The binder covers an exposed strand edge on its target, a bacterial YgiT-type zinc finger domain-containing protein, along with a neighbouring helix, a second stretch of strand and nearby loops. All structures and binding changes described here are computed predictions, not measurements.

Target sequence: MTDQEQCAFCGNTHLTAKTTRYLHQAQGEMLIVEHVPCIECDFCGEQYFDVQVLKQIEADHQAINEHRKQPARFVKVAVDEFRAA

Starting minibinder, 84 residues: GRNHFFFPIHLGRLRGMSLEAALIIIEAMQKVAVKIEEDMSVKDVERIMDEMLEEVRKRLSPKDLRVLEMHFAPVLKEYELYLQ

Structure prediction before any mutation:
């Protein structure tokens, strides 16, 4: 009853528990965390995360950045600018 | 149960801004989320949000800062409902 019953953005009551790919940004570094549990509004797509889950992700990212934990893998991401003509 | 506070995050609302601005906003939302303790008052949560807005104010355009402000309003509403 105290879990997410109604979307705060659109008022819809159809919300679905799922997992999602979550991007965590800290101090200029990105961490992608797969399969993070969330609740998603079926209408507007707003996602809701248990704060305790987010605190764990933050702690894990700190540990990775401080070399106290190894991530599962790294990916290399290029950034480019679109140039017409 | 699990009577925990659930923090809303919707990254699709960052469309149309630079990558740098989007990453600043993402980090700001995530920092606010982890600072919230479930025994805080609404005023404490508001203070955390105001401090974050001031921290990033010079790094974002006025338009992008408004996007972050708009995200904080439903977070505050959710926290008010959580306390009831």
């Amino acid at each position: 009853m105290t879990d997410q019953e109604q979307c705060a953005f659109c008022g819809n009551t159809h919300l679905t528990a799922k997992t999602t790919r979550y991007l965590h940004q800290a101090q200029g570094e990105m961490l992608i965390v797969e399969h993070v549990p969330c609740i998603e509004c079926d209408f507007c797509g707003e996602q809701y995360f248990d704060v305790q889950v987010l605190k764990q992700i933050e702690a894990d990212h700190q540990a990775i950045n401080e070399h106290r934990k190894q991530p599962a893998r790294f990916v290399k991401v290029a950034v480019d600018e679109f140039r017409a003509a | 149960g699990r009577n925990h506070f659930f923090f809303p995050i919707h990254l699709g609302r960052l469309r149309g801004m630079s990558l740098e601005a989007a990453l600043i906003i993402i980090e700001a939302m995530q920092k606010v989320a982890v600072k919230i303790e479930e025994d805080m008052s609404v005023k404490d949560v508001e203070r955390i949000m105001d401090e974050m807005l001031e921290e990033v104010r010079k790094r974002l355009s006025p338009k992008d800062l408004r996007v972050l402000e708009m995200h904080f309003a439903p977070v505050l509403k959710e926290y008010e409902l959580y306390l009831q």

At the start, the binder's strand pairs with the target backbone at Gln47 and Phe49. Its first helix lies across target Tyr22 to Gln27, and its third helix meets target Ala8 and Phe9. This sequence is the first working design, and each variant is compared with the working design it is made from.

In the Ala73→Ser variant, the predicted bond with the target is far weaker. Binder Ala73, in the third helix, has no steady target contact, and with serine the binder cannot be placed reliably. Serine may destabilize the helix or its packing, but no contact explains the loss. Alanine stays.

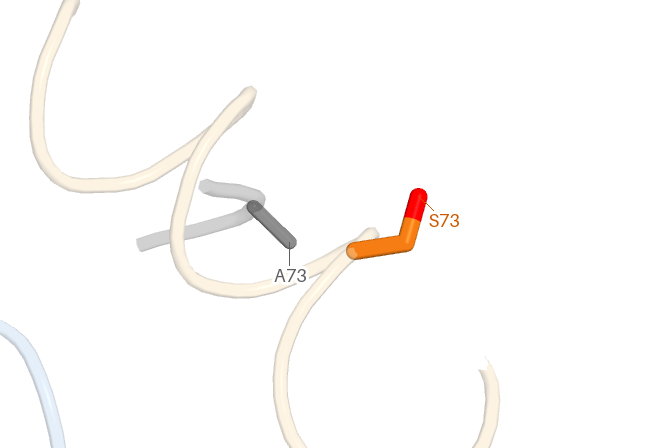
Ala73→Ser, with the old side chain gray and the new one orange; target residues, blue in close-ups, are too distant to appear here. Here and below, any dashes link polar atoms that lie close in one sampled model; the discussion ignores those that don't recur across predictions.

After Phe7→Ile, the predicted affinity is much lower. Binder Phe7, on the strand, pairs its backbone with target Phe49 and rests against target Leu54. Isoleucine leaves the binding arrangement uncertain, perhaps because a shorter, branched side chain cannot fill the ring's space. Phenylalanine stays.

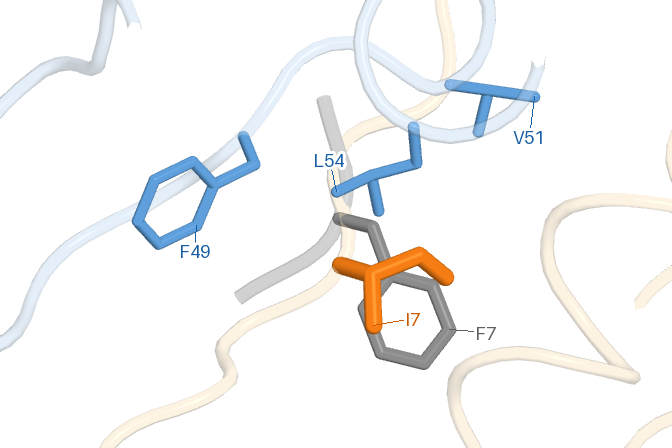
Phe7→Ile beside target Phe49, Val51 and Leu54.

The His10→Arg variant is expected to bind worse. In the loop after the binder's strand, histidine hydrogen-bonds to the backbone of target Cys44. Arginine trades this for a salt bridge with target Glu46 and contact with target Phe9, which binder Arg13 stops touching. The charge pair apparently does not repay those losses, and the edit is dropped.

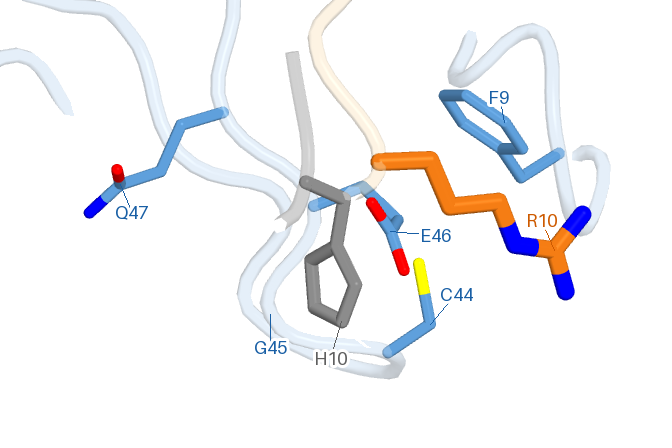
His10→Arg with target Phe9, Cys44 and Glu46.

Against the target, the Leu81→Arg variant is predicted to perform better than the working design. Leucine, late in the third helix, has no lasting target contact, whereas arginine hydrogen-bonds to the backbone of target Gln6. A long hydrogen-bond donor seems to extend the interface here. Arg81 is carried forward.

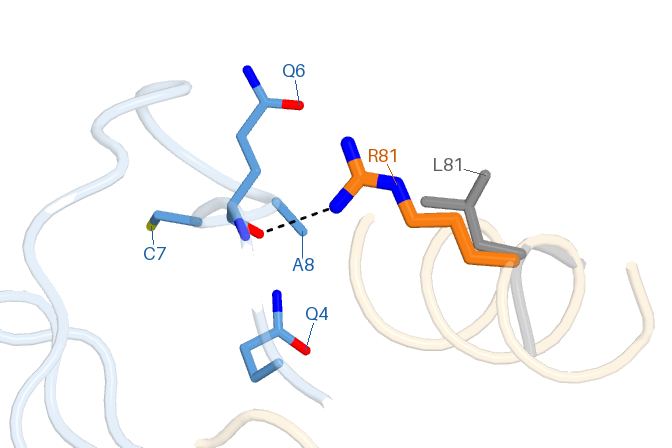
Leu81→Arg with target Gln4, Gln6, Cys7 and Ala8.

In the Leu19→Tyr variant, modelled binding is weaker. Leucine in the first helix sits against target Val79, a contact that the larger, more polar tyrosine fails to hold. Binder Phe7, His10 and Arg13 also lose their interactions with target Leu54, Gly45 and Glu46, respectively, suggesting a wider shift in fit. Leucine stays.

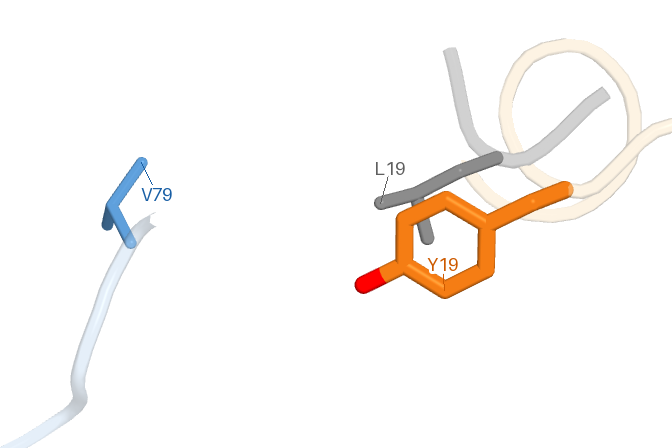
Leu19→Tyr near target Val79.

After Ile9→Val, the computed affinity is far lower. Valine keeps the strand's backbone pairing with target Gln47 and contact with Phe49, but, one carbon smaller, no longer reaches target Tyr22. The adjoining binder loop loses its hydrogen bond to target Cys44 and its salt bridge with Glu46, despite new hydrogen bonds to Glu46. Isoleucine's reach probably helps seat this whole segment, and it is retained.

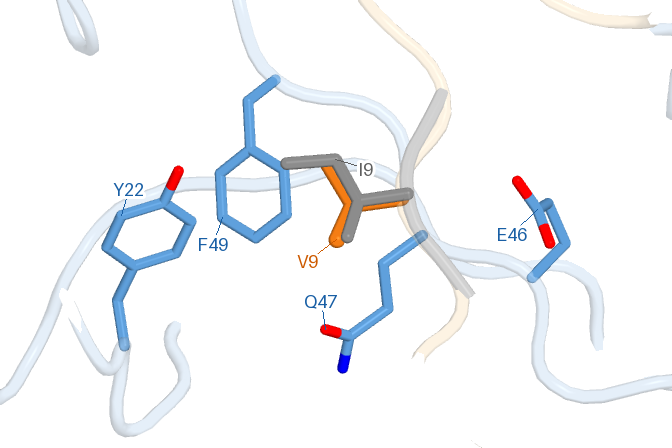
Ile9→Val among target Tyr22, Glu46, Gln47 and Phe49.

The Arg81→Thr variant is predicted to bind worse. The hydrogen bond to the backbone of target Gln6 disappears, and the short threonine finds no replacement. Together with the leucine result, this suggests that both length and a donor group matter. Arginine stays.

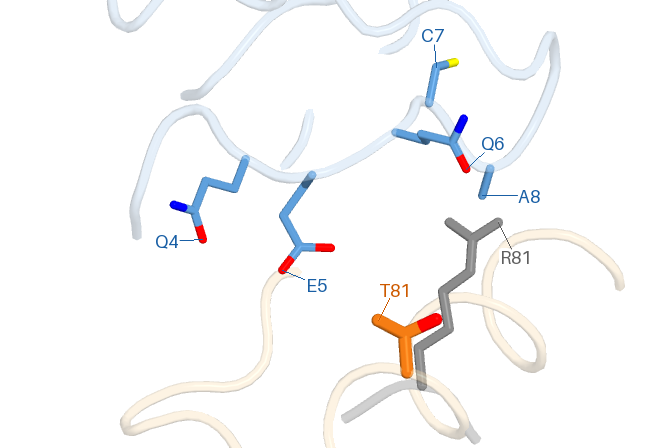
Arg81→Thr beside target Gln4 through Ala8.

The Lys77→Phe variant performs worse than the working design in the prediction. Both side chains lean on target Ala8 from the third helix, so the contacts do not explain the difference. A flexible, polar residue may suit this spot better than a ring. Lysine stays.

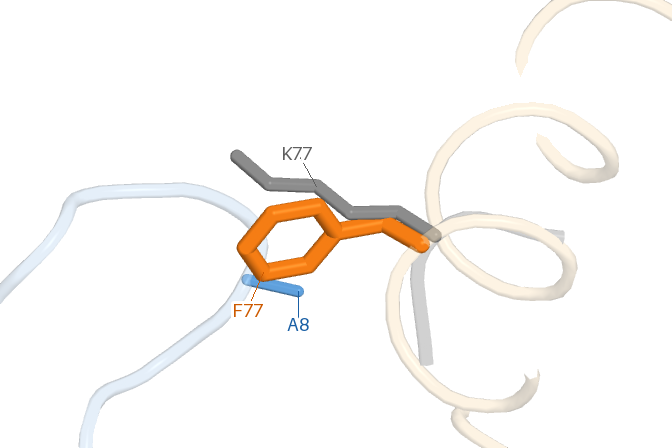
Lys77→Phe next to target Ala8.

In the His10→Asn variant, the predicted bond with the target is stronger. Asparagine preserves the hydrogen bond to the backbone of target Cys44 and adds one to target Glu46, although contact with Gly45 lapses and binder Glu78 loses its bond to target Gln4. Unlike arginine, the compact amide appears able to serve both Cys44 and Glu46. Asn10 joins Arg81 in the working design.

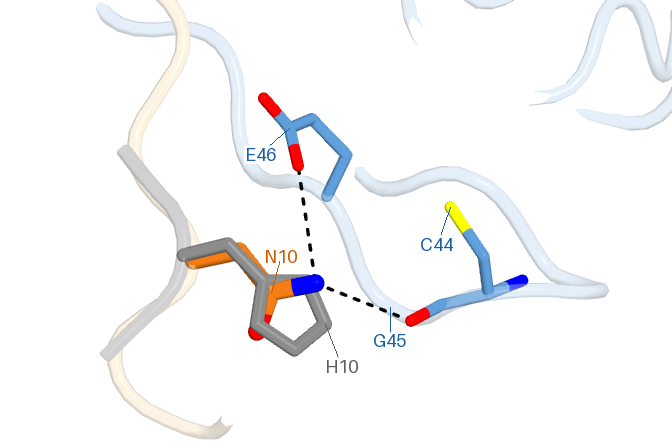
His10→Asn with target Cys44, Gly45 and Glu46.

After Phe6→His, the predicted affinity is about the same. On the binder's strand, histidine lies against target Tyr48, Phe49 and Asp50 as phenylalanine does, and also touches Met1. One flat ring seems to substitute for another, while added hydrogen bonds elsewhere, to target Lys55 and Gln4, bring no clear gain. Phenylalanine stays.

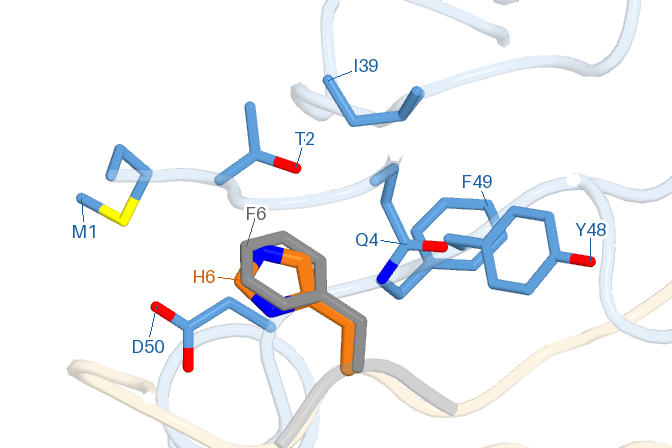
Phe6→His with target Met1, Tyr48, Phe49 and Asp50.

The His71→Arg variant is expected to bind far worse. Histidine in the third helix has no steady target partner, while arginine forms a salt bridge with target Glu46. Meanwhile binder Ile9 leaves target Tyr22, and binder Asn10 switches its hydrogen bond from the target backbone at Cys44 to Gly45. The new charge pair may pull an already fitted region out of place. The edit is dropped.

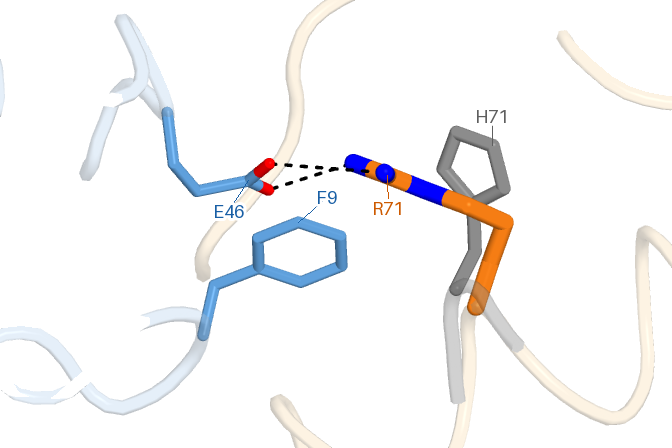
His71→Arg near target Phe9 and Glu46.

Against the target, the Phe6→Ile variant is predicted to perform far worse. Isoleucine still touches target Tyr48, Phe49 and Asp50, though binder Leu23 parts from target Met30. Since histidine is tolerated, the likely problem is shape: a branched side chain offers no flat face to this surface. Phenylalanine stays.

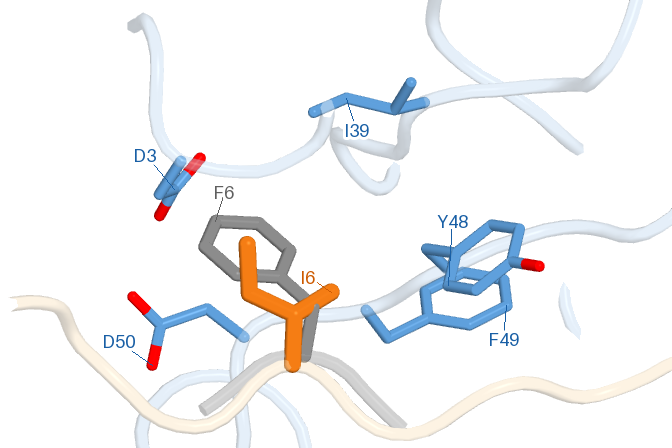
Phe6→Ile with target Ile39, Tyr48, Phe49 and Asp50.

In the Phe7→Ile variant, now made alongside Asn10 and Arg81, modelled binding is again far weaker. Where phenylalanine engages target Phe49 and Leu54, isoleucine yields no dependable arrangement of the complex. The gains elsewhere do not appear to compensate, and Phe7 remains.

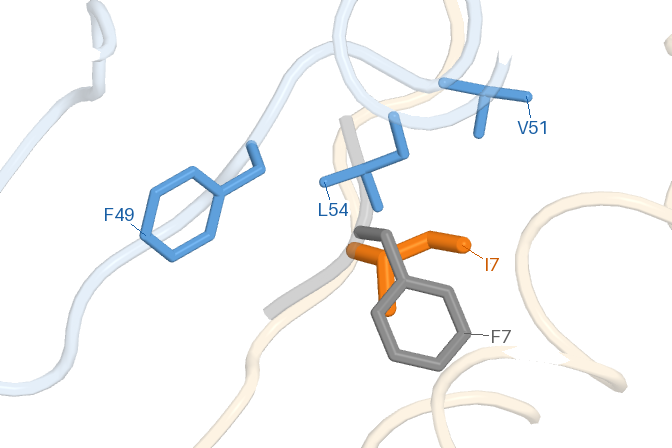
Phe7→Ile with target Phe49, Val51 and Leu54.

After Glu37→Arg, the computed affinity is essentially unchanged. This binder loop gives up a salt bridge with target Lys55, which arginine only grazes, while binder Glu78 regains its bond to target Gln4. The salt bridge probably contributes little, as is common for charge pairs exposed to water. Glutamate stays.

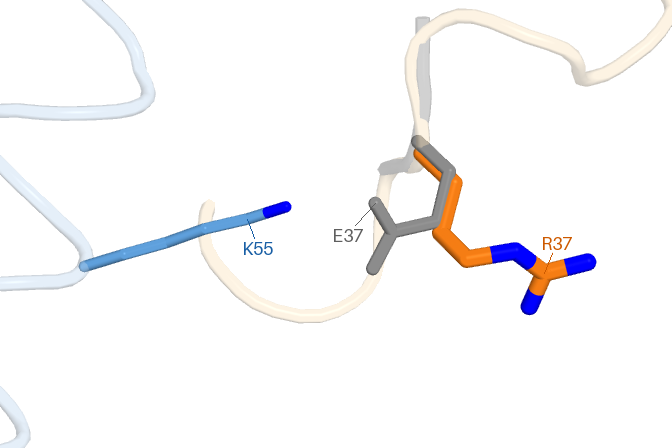
Glu37→Arg near target Lys55.

The Pro74→Ala variant is predicted to bind about equally well. Proline in the third helix touches target Ala8 and Phe9, and alanine only Phe9. Binder Asn10 and Arg81 lose their hydrogen bonds to the target backbone, but new bonds from the binder backbone to target Glu46 and contact between binder Val34 and target Leu54 may offset this. The edit is not kept.

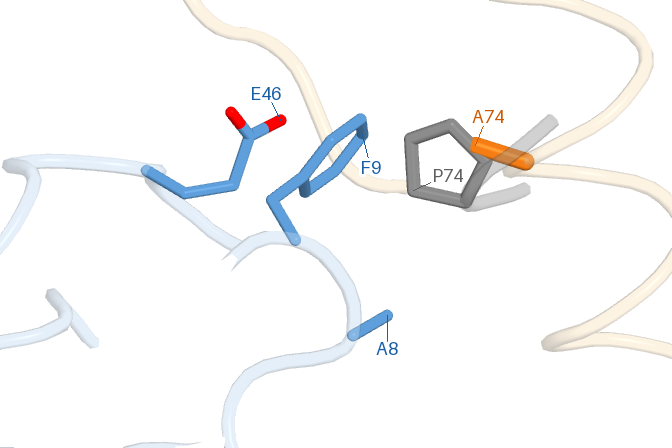
Pro74→Ala with target Ala8, Phe9 and Glu46.

The Phe6→Trp variant performs on par with the working design in the prediction. Tryptophan keeps the contacts with target Tyr48, Phe49 and Asp50 and extends to Met1 and Ile39. Binder Leu23 leaves target Met30 here too, so that loss alone is unlikely to explain the isoleucine result. Having a ring seems to matter more than its size. Phenylalanine stays.

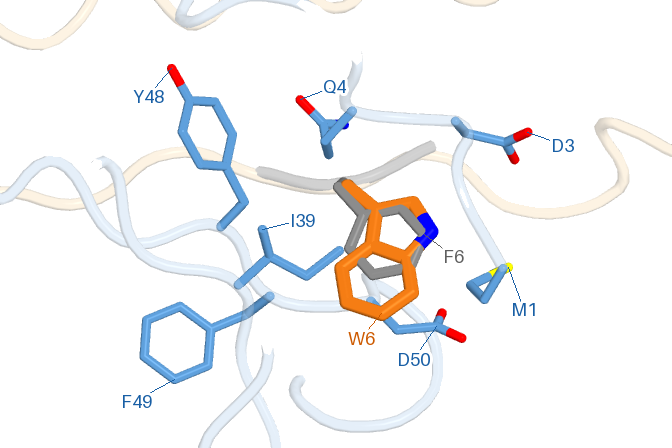
Phe6→Trp with target Met1, Ile39, Tyr48, Phe49 and Asp50.

In the Asn10→Phe variant, predicted binding is weaker. The ring rests against target Phe9 and Glu46 but cannot make asparagine's hydrogen bonds to Cys44 and Glu46, and binder Arg13 loses its salt bridge. As with arginine, touching Phe9 looks like a poor exchange for the Cys44 bond. Asparagine stays.

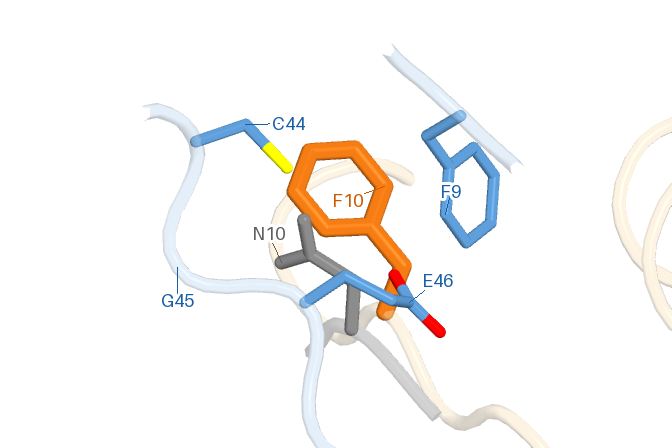
Asn10→Phe with target Phe9, Cys44, Gly45 and Glu46.

After Pro74→Val, the predicted affinity is higher. Valine touches both target Ala8 and Phe9, as proline does and alanine does not. Binder Glu78 regains its bond to target Gln4, but that also happens in variants that do not improve, so the contacts leave the gain largely unexplained. Valine may fill the hydrophobic patch better while restoring a backbone amide hydrogen to the helix. Val74 is kept.

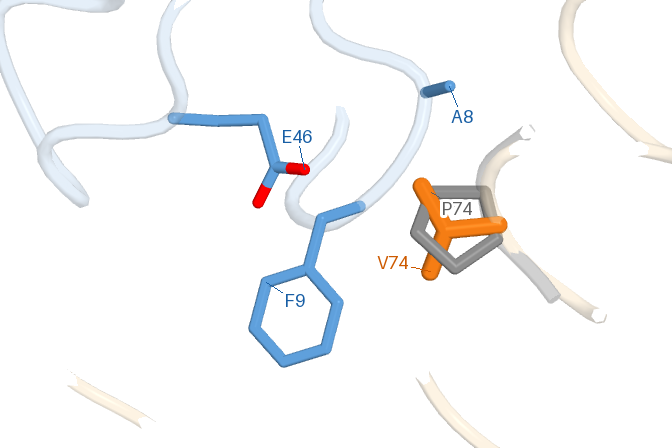
Pro74→Val with target Ala8, Phe9 and Glu46.

The best design overall combines His10→Asn, Pro74→Val and Leu81→Arg. It is predicted to bind far better than the start, with a confidently modelled interface.

Final sequence: GRNHFFFPINLGRLRGMSLEAALIIIEAMQKVAVKIEEDMSVKDVERIMDEMLEEVRKRLSPKDLRVLEMHFAVVLKEYERYLQ

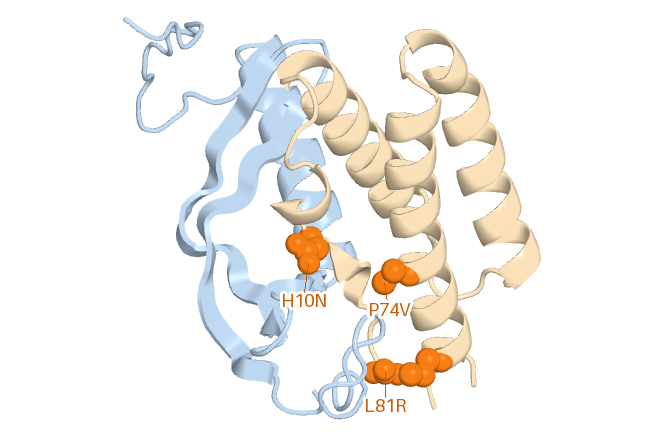
The final complex, with the target pale blue, the binder pale orange and the side chains from His10→Asn, Pro74→Val and Leu81→Arg as orange spheres.

For this target, the predictions favor a binder strand paired with target Gln47 and Phe49 and supported by closely fitting side chains: an aromatic ring at binder position 6, phenylalanine at 7 against target Leu54, and isoleucine at 9 reaching target Tyr22. At binder position 10 they favor a compact polar residue, asparagine best among those tried, that can hydrogen-bond to the backbone of target Cys44.

On the binder's helices, they favor leucine at 19 against target Val79, valine at 74 on target Ala8 and Phe9, lysine over phenylalanine at 77, and arginine at 81, which in the final design reaches the target backbone at Asp3 and Gln6. Binder Glu27 and Gln30 hydrogen-bond to the target's Tyr22 to Gln27 stretch in both the starting and final designs, though no edit tests them.

The predictions argue against isoleucine at binder positions 6 or 7, a shorter side chain at 9, long or bulky replacements at 10, and tyrosine at 19. They also disfavor serine at 73, despite its distance from the target, and arginine at 10 or 71, where a new salt bridge to target Glu46 comes with the loss of existing contacts.